The target is a chalcone isomerase domain-containing protein from Alphaproteobacteria.

Target sequence: MRSSIALLWVLLTSVGAQANTVGGVLPDAELRGAATFRFVGLPLYEARLYTRSGAPLDWNEDFGLELRYLRTLTQRDLVEGTLREFARLGSSLPVREQLETCFSDVRKGDRYTAVSKGPNRIAFWLNGRKTCTLAHPQIKSRFMGIFLGESTRSKSFTHKLKGE

Starting minibinder: NNEDEKRRKALLKKLKGSLKTLFSLESQLEAFEKAGEKEKAAAPLSGIKITWAKIIAIAEALDELD

Modelled complex:
């Protein structure tokens, strides 16, 4: 009798902030695909794509990305890296100040989550704490395209992330 | 060509050294942060930033050879 009660209390106390952040924001979001991004052979992060019911990526629906970092990177690294990717994939975007609000220093094991809110907004979380909503025309396609678009840094990474 | 191959090997050697430096600085940062010594953590964090800049420059130079 006492052991069964103690087990129930342990189970109740194990509900942590590490639950799937995308699922708390997008109902029915399920894992679609996962991949490790490598830079000069160095693993930088593990990415996970979450879609409604785990369905194939549909750019007309909201979806989420979770990046679990494997290296320490500074806020500047994240902001400059994102702006560089915008310029590489299209044209520069005037969103530096918003990105500086969205991004903080990361350590190994930190998780950034990005969830689209229609075509012009992306909400961000760091370790389950919301940091910002990034707003700009077509920002969903521009930002998510860094990982999931037609001209990403690694086709193998993108195919795995899309679950293909 | 032979000159490109020599340059590539030199860049890969510098990259390997920079990666070792990055990992050492990450270990120092983690140790100071766990000990609550955030003033001491500033130096390894600054070093990580500099080391990333080196790694990125090396990666760009390697891309130019390919």
């Amino acid at each position: 009798m006492r052991s069964s009660i103690a087990l129930l209390w342990v189970l109740l106390t194990s509900v942590g902030a590490q639950a799937n952040t995308v699922g708390g924001v997008l109902p029915d979001a399920e894992l679609r695909g996962a991949a490790t991004f490598r830079f000069v052979g160095l693993p930088l992060y593990e990415a996970r794509l979450y879609t409604r019911s785990g369905a194939p990526l549909d750019w007309n629906e909201d979806f989420g990305l979770e990046l679990r970092y494997l290296r320490t990177l500074t806020q500047r690294d994240l902001v400059e890296g994102t702006l560089r990717e915008f310029a590489r994939l299209g044209s520069s975007l005037p969103v530096r100040e918003q990105l500086e609000t969205c991004f903080s220093d990361v350590r190994k094991g930190d998780r950034y989550t990005a969830v689209s809110k229609g075509p012009n907004r992306i909400a961000f979380w760091l370790n389950g704490r919301k940091t910002c909503t990034l707003a700009h025309p077509q920002i969903k396609s521009r930002f998510m395209g860094i990982f999931l678009g037609e001209s990403t840094r690694s086709k193998s990474f993108t195919h795995k992330l899309k679950g293909e | 060509n032979n000159e490109d191959e020599k340059r590539r090997k030199a860049l890969l050697k510098k990259l390997k050294g920079s990666l070792k430096t990055l990992f050492s600085l990450e270990s120092q940062l983690e140790a100071f942060e766990k000990a609550g010594e955030k003033e001491k953590a500033a130096a390894p964090l600054s070093g990580i930033k500099i080391t990333w800049a080196k790694i990125i420059a090396i990666a760009e130079a390697l891309d130019e050879l390919d």

All structures and binding changes described here are computed predictions, not experimental observations.

## Candidate 1: L45M+I48Q

The first candidate tries L45M+I48Q, and predicted binding drops sharply. In the binder's second helix, Ile48 rests against target Thr72, while Leu45 only grazes the nearby loops. After the swaps, the binder cannot be placed reliably on the target, so there are no new contacts to interpret and neither swap can be blamed alone.

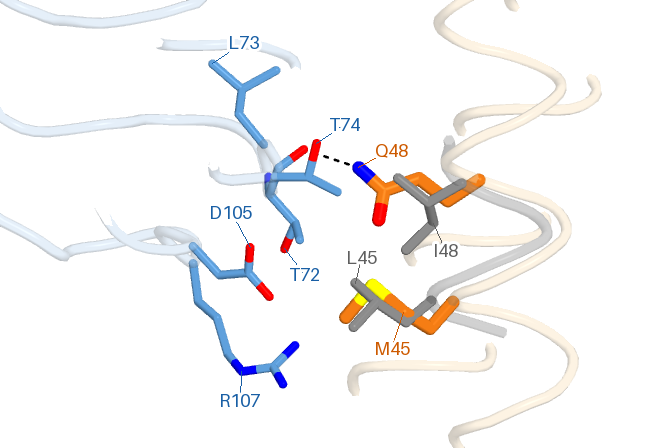
L45M+I48Q near target Thr72, Thr74, Asp105 and Arg107, with old side chains gray, new ones orange and target residues blue. Dashes in these pictures mark polar contacts in a single prediction; a bond that most other predictions lack is treated as absent in the text.

## Candidate 2: E60Y

Once E60Y is in the sequence, expected affinity is much higher. Binder Glu60, in the second helix, has no stable partner, whereas Tyr60 lies against target Arg84. An aromatic ring suits arginine's flat, charged end, which may explain the gain. Binder Lys49 and Asp63 also form salt bridges to target Asp105 and Arg153, respectively, although the first helix gives up some contacts. This becomes the parent sequence.

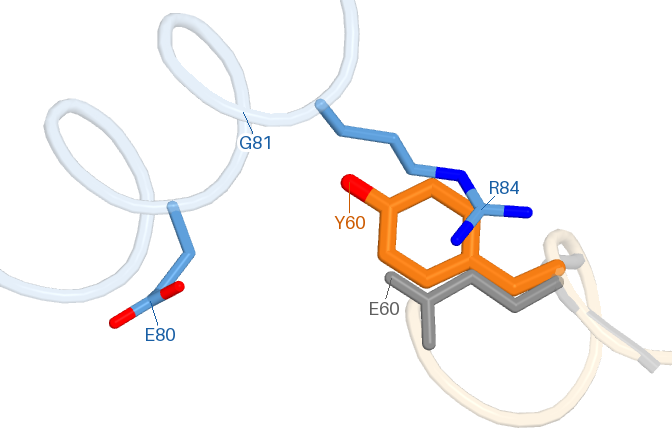
E60Y beside target Glu80, Gly81 and Arg84, with the old binder laid onto the new pose.

## Candidate 3: Y60Q+D63E

When Y60Q+D63E is introduced into the parent sequence, modelled binding declines. Binder Glu63 keeps the salt bridge to target Arg153, but Gln60 does not replace the tyrosine's contact with target Arg84. The bridge from binder Lys49 to target Asp105 also goes. Losing the ring is the likelier cause, though this pair cannot establish that.

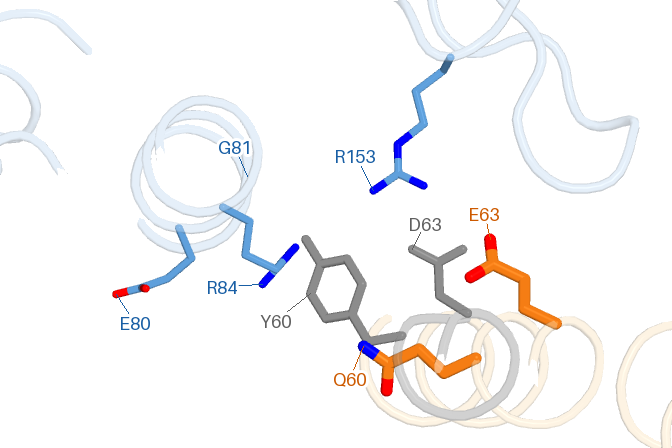
Y60Q+D63E with target Glu80, Gly81, Arg84 and Arg153.

## Candidate 4: I48A

Predicted engagement of the target wanes with I48A. Binder Ile48 reaches target Thr72, while alanine makes no lasting contact. Binder Lys49 now meets that threonine, and farther away binder Leu15 leaves target Val40. The branched hydrocarbon of isoleucine probably covers this loop in a way that a lone methyl group cannot.

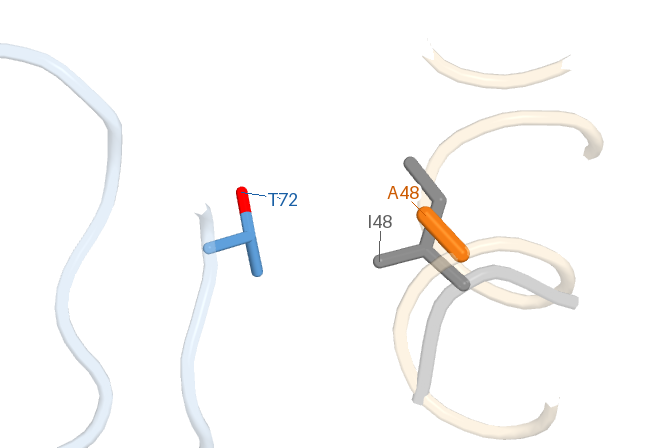
I48A next to target Thr72.

## Candidate 5: I48S+A59W

Grafting I48S+A59W onto the parent sequence greatly loosens its computed grip. Binder Ser48 loses target Thr72, as alanine does. Farther along the helix, Ala59 touches target Phe39, and Trp59 extends that reach to target Val40 and Arg153. Meanwhile, binder Trp52 trades its hydrogen bond with the target's Thr72 backbone for one with Asp77. The bulky newcomer may shift the helix, but either swap could contribute.

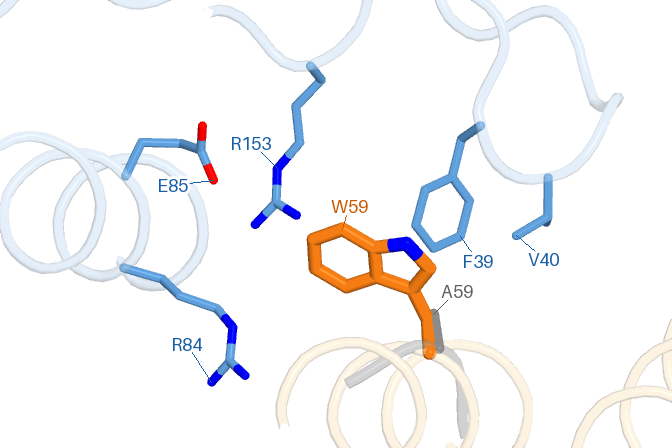
A59W among target Phe39, Val40, Arg84, Glu85 and Arg153.

## Candidate 6: Y60D

With Y60D in place, the binder is predicted to underperform the parent sequence. Binder Asp60 forms a salt bridge with target Arg84 in place of the ring contact, and binder Lys49 loses target Asp105. Exposed charges are already well solvated, so pairing them often earns little. Given the results with glutamate and glutamine too, this position seems to favor a broad aromatic surface over complementary charge.

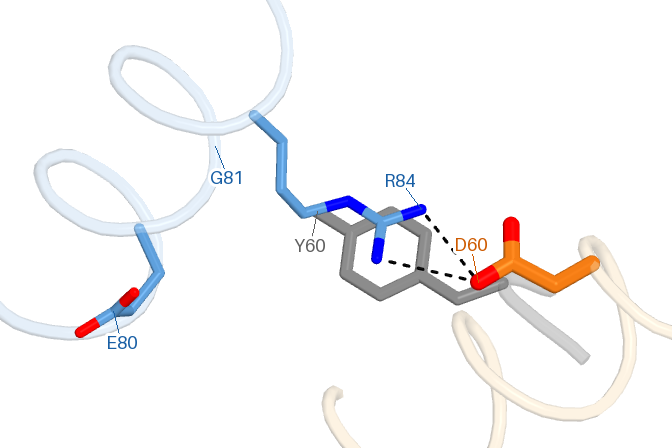
Y60D facing target Glu80, Gly81 and Arg84.

## Candidate 7: E26W

This candidate tries E26W, and binding drops steeply, per the model. Glu26, in the binder's first helix, forms a salt bridge with target Arg71. Tryptophan removes the charge and adds bulk, and no dependable bound arrangement emerges. Either change could matter, but a nearby arginine is evidently not enough to make an aromatic swap favorable.

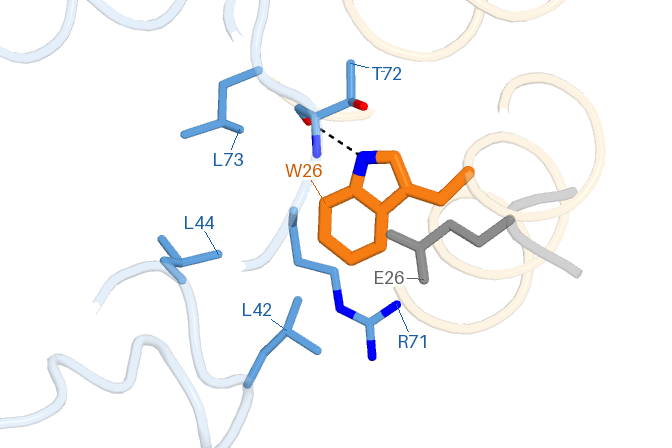
E26W near target Leu42, Leu44, Arg71, Thr72 and Leu73.

## Candidate 8: I56Y+D63A

Once I56Y+D63A is in the sequence, predicted affinity is lower. In the binder's second helix, Ile56 touches target Phe39 and Asp77, while Tyr56 keeps only Phe39. Binder Ala63 cannot form the salt bridge to target Arg153, and binder Tyr60 comes away from target Arg84. Both swaps remove contacts, so their shares of the loss are unclear.

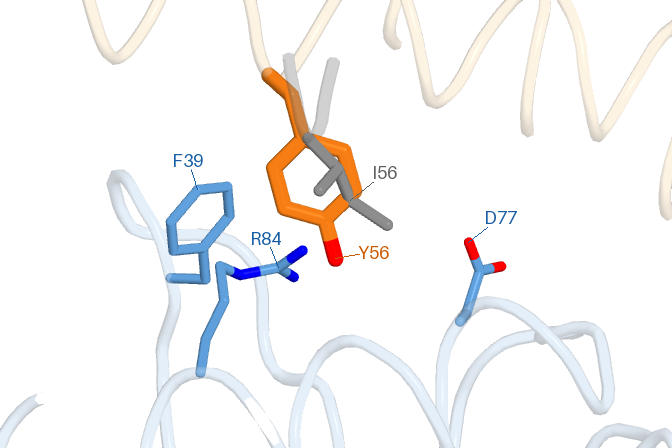
I56Y with target Phe39, Asp77 and Arg84.

## Candidate 9: I56F+A59G

When I56F+A59G enters the parent sequence, computed binding improves. Binder Phe56 keeps the isoleucine's contacts with target Phe39 and Asp77 and adds Leu44 and Leu73, hydrophobic partners well suited to a phenyl ring. Binder Gly59 only brushes target Phe39, which binder Tyr60 now reaches. Removing the alanine methyl may make room for the rings, though neither swap is tested alone. Both join E60Y in the parent sequence.

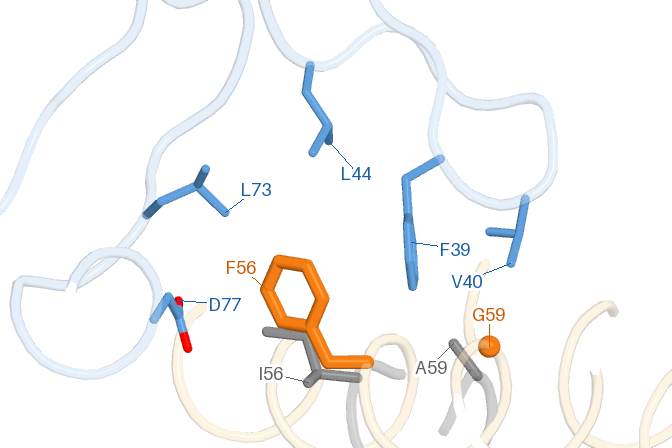
I56F+A59G among target Phe39, Val40, Leu44, Leu73 and Asp77.

## Candidate 10: F23V+F56Y

Modelled engagement by the F23V+F56Y variant wanes dramatically. In the binder's first helix, Phe23 leans on target Leu42, whereas Val23 merely skims target Arg71. Binder Tyr56 retains target Phe39 but loses Leu44, Leu73 and Asp77. Tyrosine shows the same limited contact in candidate 8, suggesting that its hydroxyl fits this largely nonpolar patch poorly, although a second swap complicates both cases.

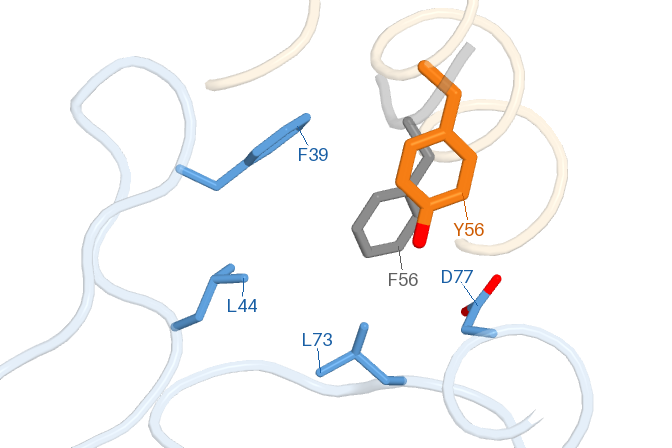
F56Y beside target Phe39, Leu44, Leu73 and Asp77.

## Candidate 11: E26Y+F56D

Grafting E26Y+F56D onto the parent sequence severely loosens its predicted grip, leaving no trustworthy placement on the target. The old contacts offer possible reasons. Binder Tyr26 lacks the charge that pairs with target Arg71, and binder Asp56 would put a carboxylate among hydrophobic target residues and near the like-charged Asp77.

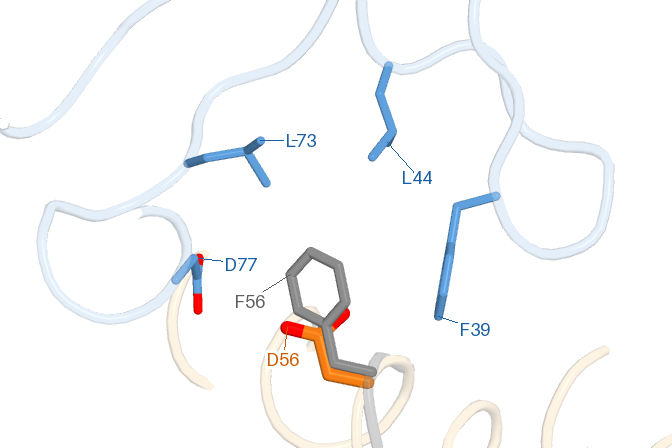
F56D near target Phe39, Leu44, Leu73 and Asp77, with the variant laid onto the earlier design's pose.

## Candidate 12: G59I

With G59I in place, the binder falls far short of the parent sequence in predicted binding. Binder Ile59 sits against target Phe39, which glycine hardly reaches, but binder Phe56 loses both Phe39 and target Leu44. A large side chain at position 59 appears to crowd this part of the interface, a reading that also fits the tryptophan in candidate 5.

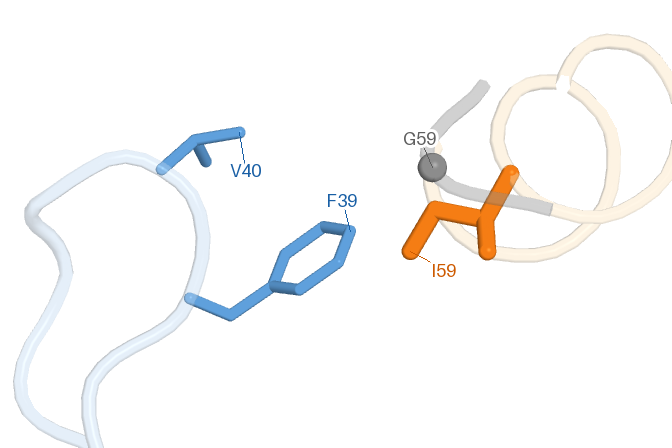
G59I next to target Phe39 and Val40.

## Candidate 13: W52M

This candidate tries W52M, and binding rises, per the model. Trp52, in the binder's second helix, touches target Leu42, Leu44, Arg71 and Leu73 and hydrogen-bonds to the Thr72 backbone. Met52 keeps only Leu42 and Leu73. However, binder Leu22 and Ile55 now close in on target Leu42, and binder Lys49 meets target Thr72. The slimmer, flexible methionine may let its neighbors settle more snugly. W52M is carried into the parent sequence.

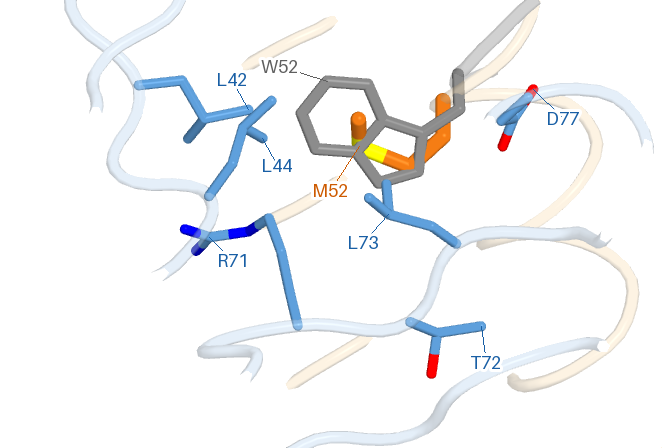
W52M among target Leu42, Leu44, Arg71, Thr72, Leu73 and Asp77.

## Candidate 14: E30Q+G59I

Once E30Q+G59I is in the sequence, expected affinity is lower. In the binder's first helix, neutral Gln30 gives up the glutamate's salt bridge to target Lys108. Binder Ile59 presses against target Phe39 and Val40, while binder Ile55 leaves target Leu42. Bulk at position 59 again coincides with a neighbor losing contact, though the missing charge may also count.

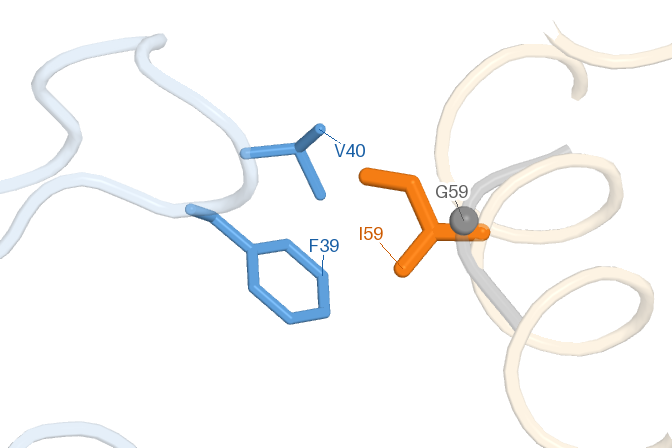
G59I alongside target Phe39 and Val40.

## Candidate 15: D63E

When D63E is introduced into the parent sequence, predicted binding holds steady. Either acid at binder position 63 pairs with target Arg153, whose long side chain can probably accommodate the difference in reach. This supports Y60Q as the costly swap in candidate 3, although the background differs. The parent sequence keeps Asp63.

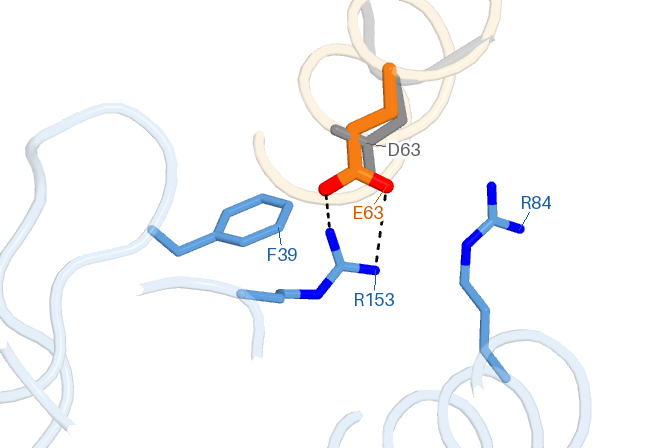
D63E with target Phe39, Arg84 and Arg153.

## Candidate 16: E30P+E33Q

Computed engagement of the target weakens with E30P+E33Q. Binder Glu30 and Glu33 form salt bridges to target Lys108 and Arg107, respectively. Pro30 has no lasting partner, and Gln33 makes only glancing contact with the arginine. Lost charge pairing is a plausible cause, and proline may also disturb the first helix because it cannot donate a backbone hydrogen bond.

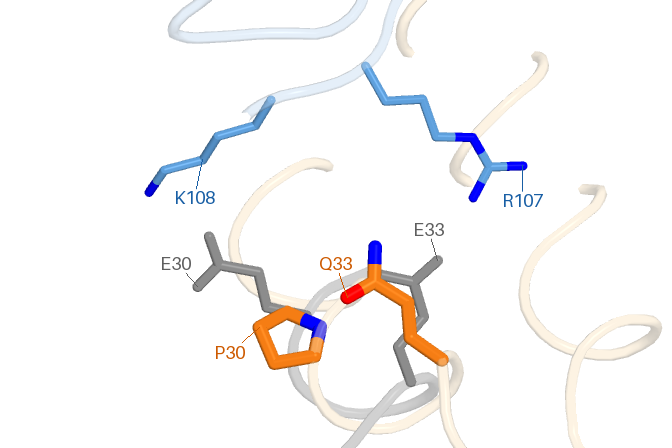
E30P+E33Q opposite target Arg107 and Lys108.

## What the predictions favor

The best design is candidate 13, which carries W52M+I56F+A59G+E60Y. It is predicted to bind far better than the starting design, and its interface is modelled with confidence.

Final sequence: NNEDEKRRKALLKKLKGSLKTLFSLESQLEAFEKAGEKEKAAAPLSGIKITMAKIFAIGYALDELD

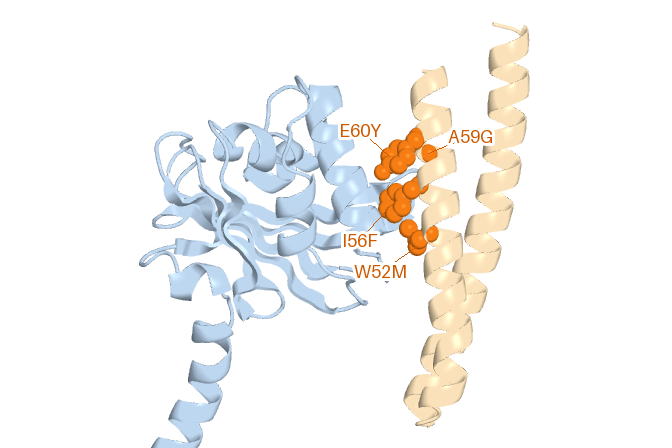
The whole final complex, with the target pale blue, the binder pale orange and side chains that differ from the start as orange spheres.

The predictions favor a hydrophobic center over target Phe39, Val40, Leu42, Leu44 and Leu73. The binder covers it with Leu15, Leu19, Leu22 and Phe23 from the first helix and Met52, Ile55 and Phe56 from the second. Methionine does better than tryptophan at binder position 52, and phenylalanine at 56 does well together with glycine at 59. Beside this center, binder position 48 favors a hydrophobic side chain long enough to reach target Thr72, and position 60 favors tyrosine's ring against target Arg84.

Around the edge, the favored design pairs charges. Binder Glu26, Glu30, Glu33 and Asp63 meet target Arg71, Lys108, Arg107 and Arg153, respectively, and binder Lys49 meets target Asp105. Either acid serves at position 63.

The clearest things to avoid in the binder, each shown by a single swap, are shrinking Ile48, putting a bulky residue at 59, replacing Tyr60 with an acid and replacing Glu26 with a large aromatic. Paired swaps also argue, less directly, against tyrosine or aspartate at 56, a smaller residue at 23, and removing the acids at 30, 33 or 63. Against this target, the predictions favor side chains that fit well with their neighbors, even when a larger residue would touch more of the target itself.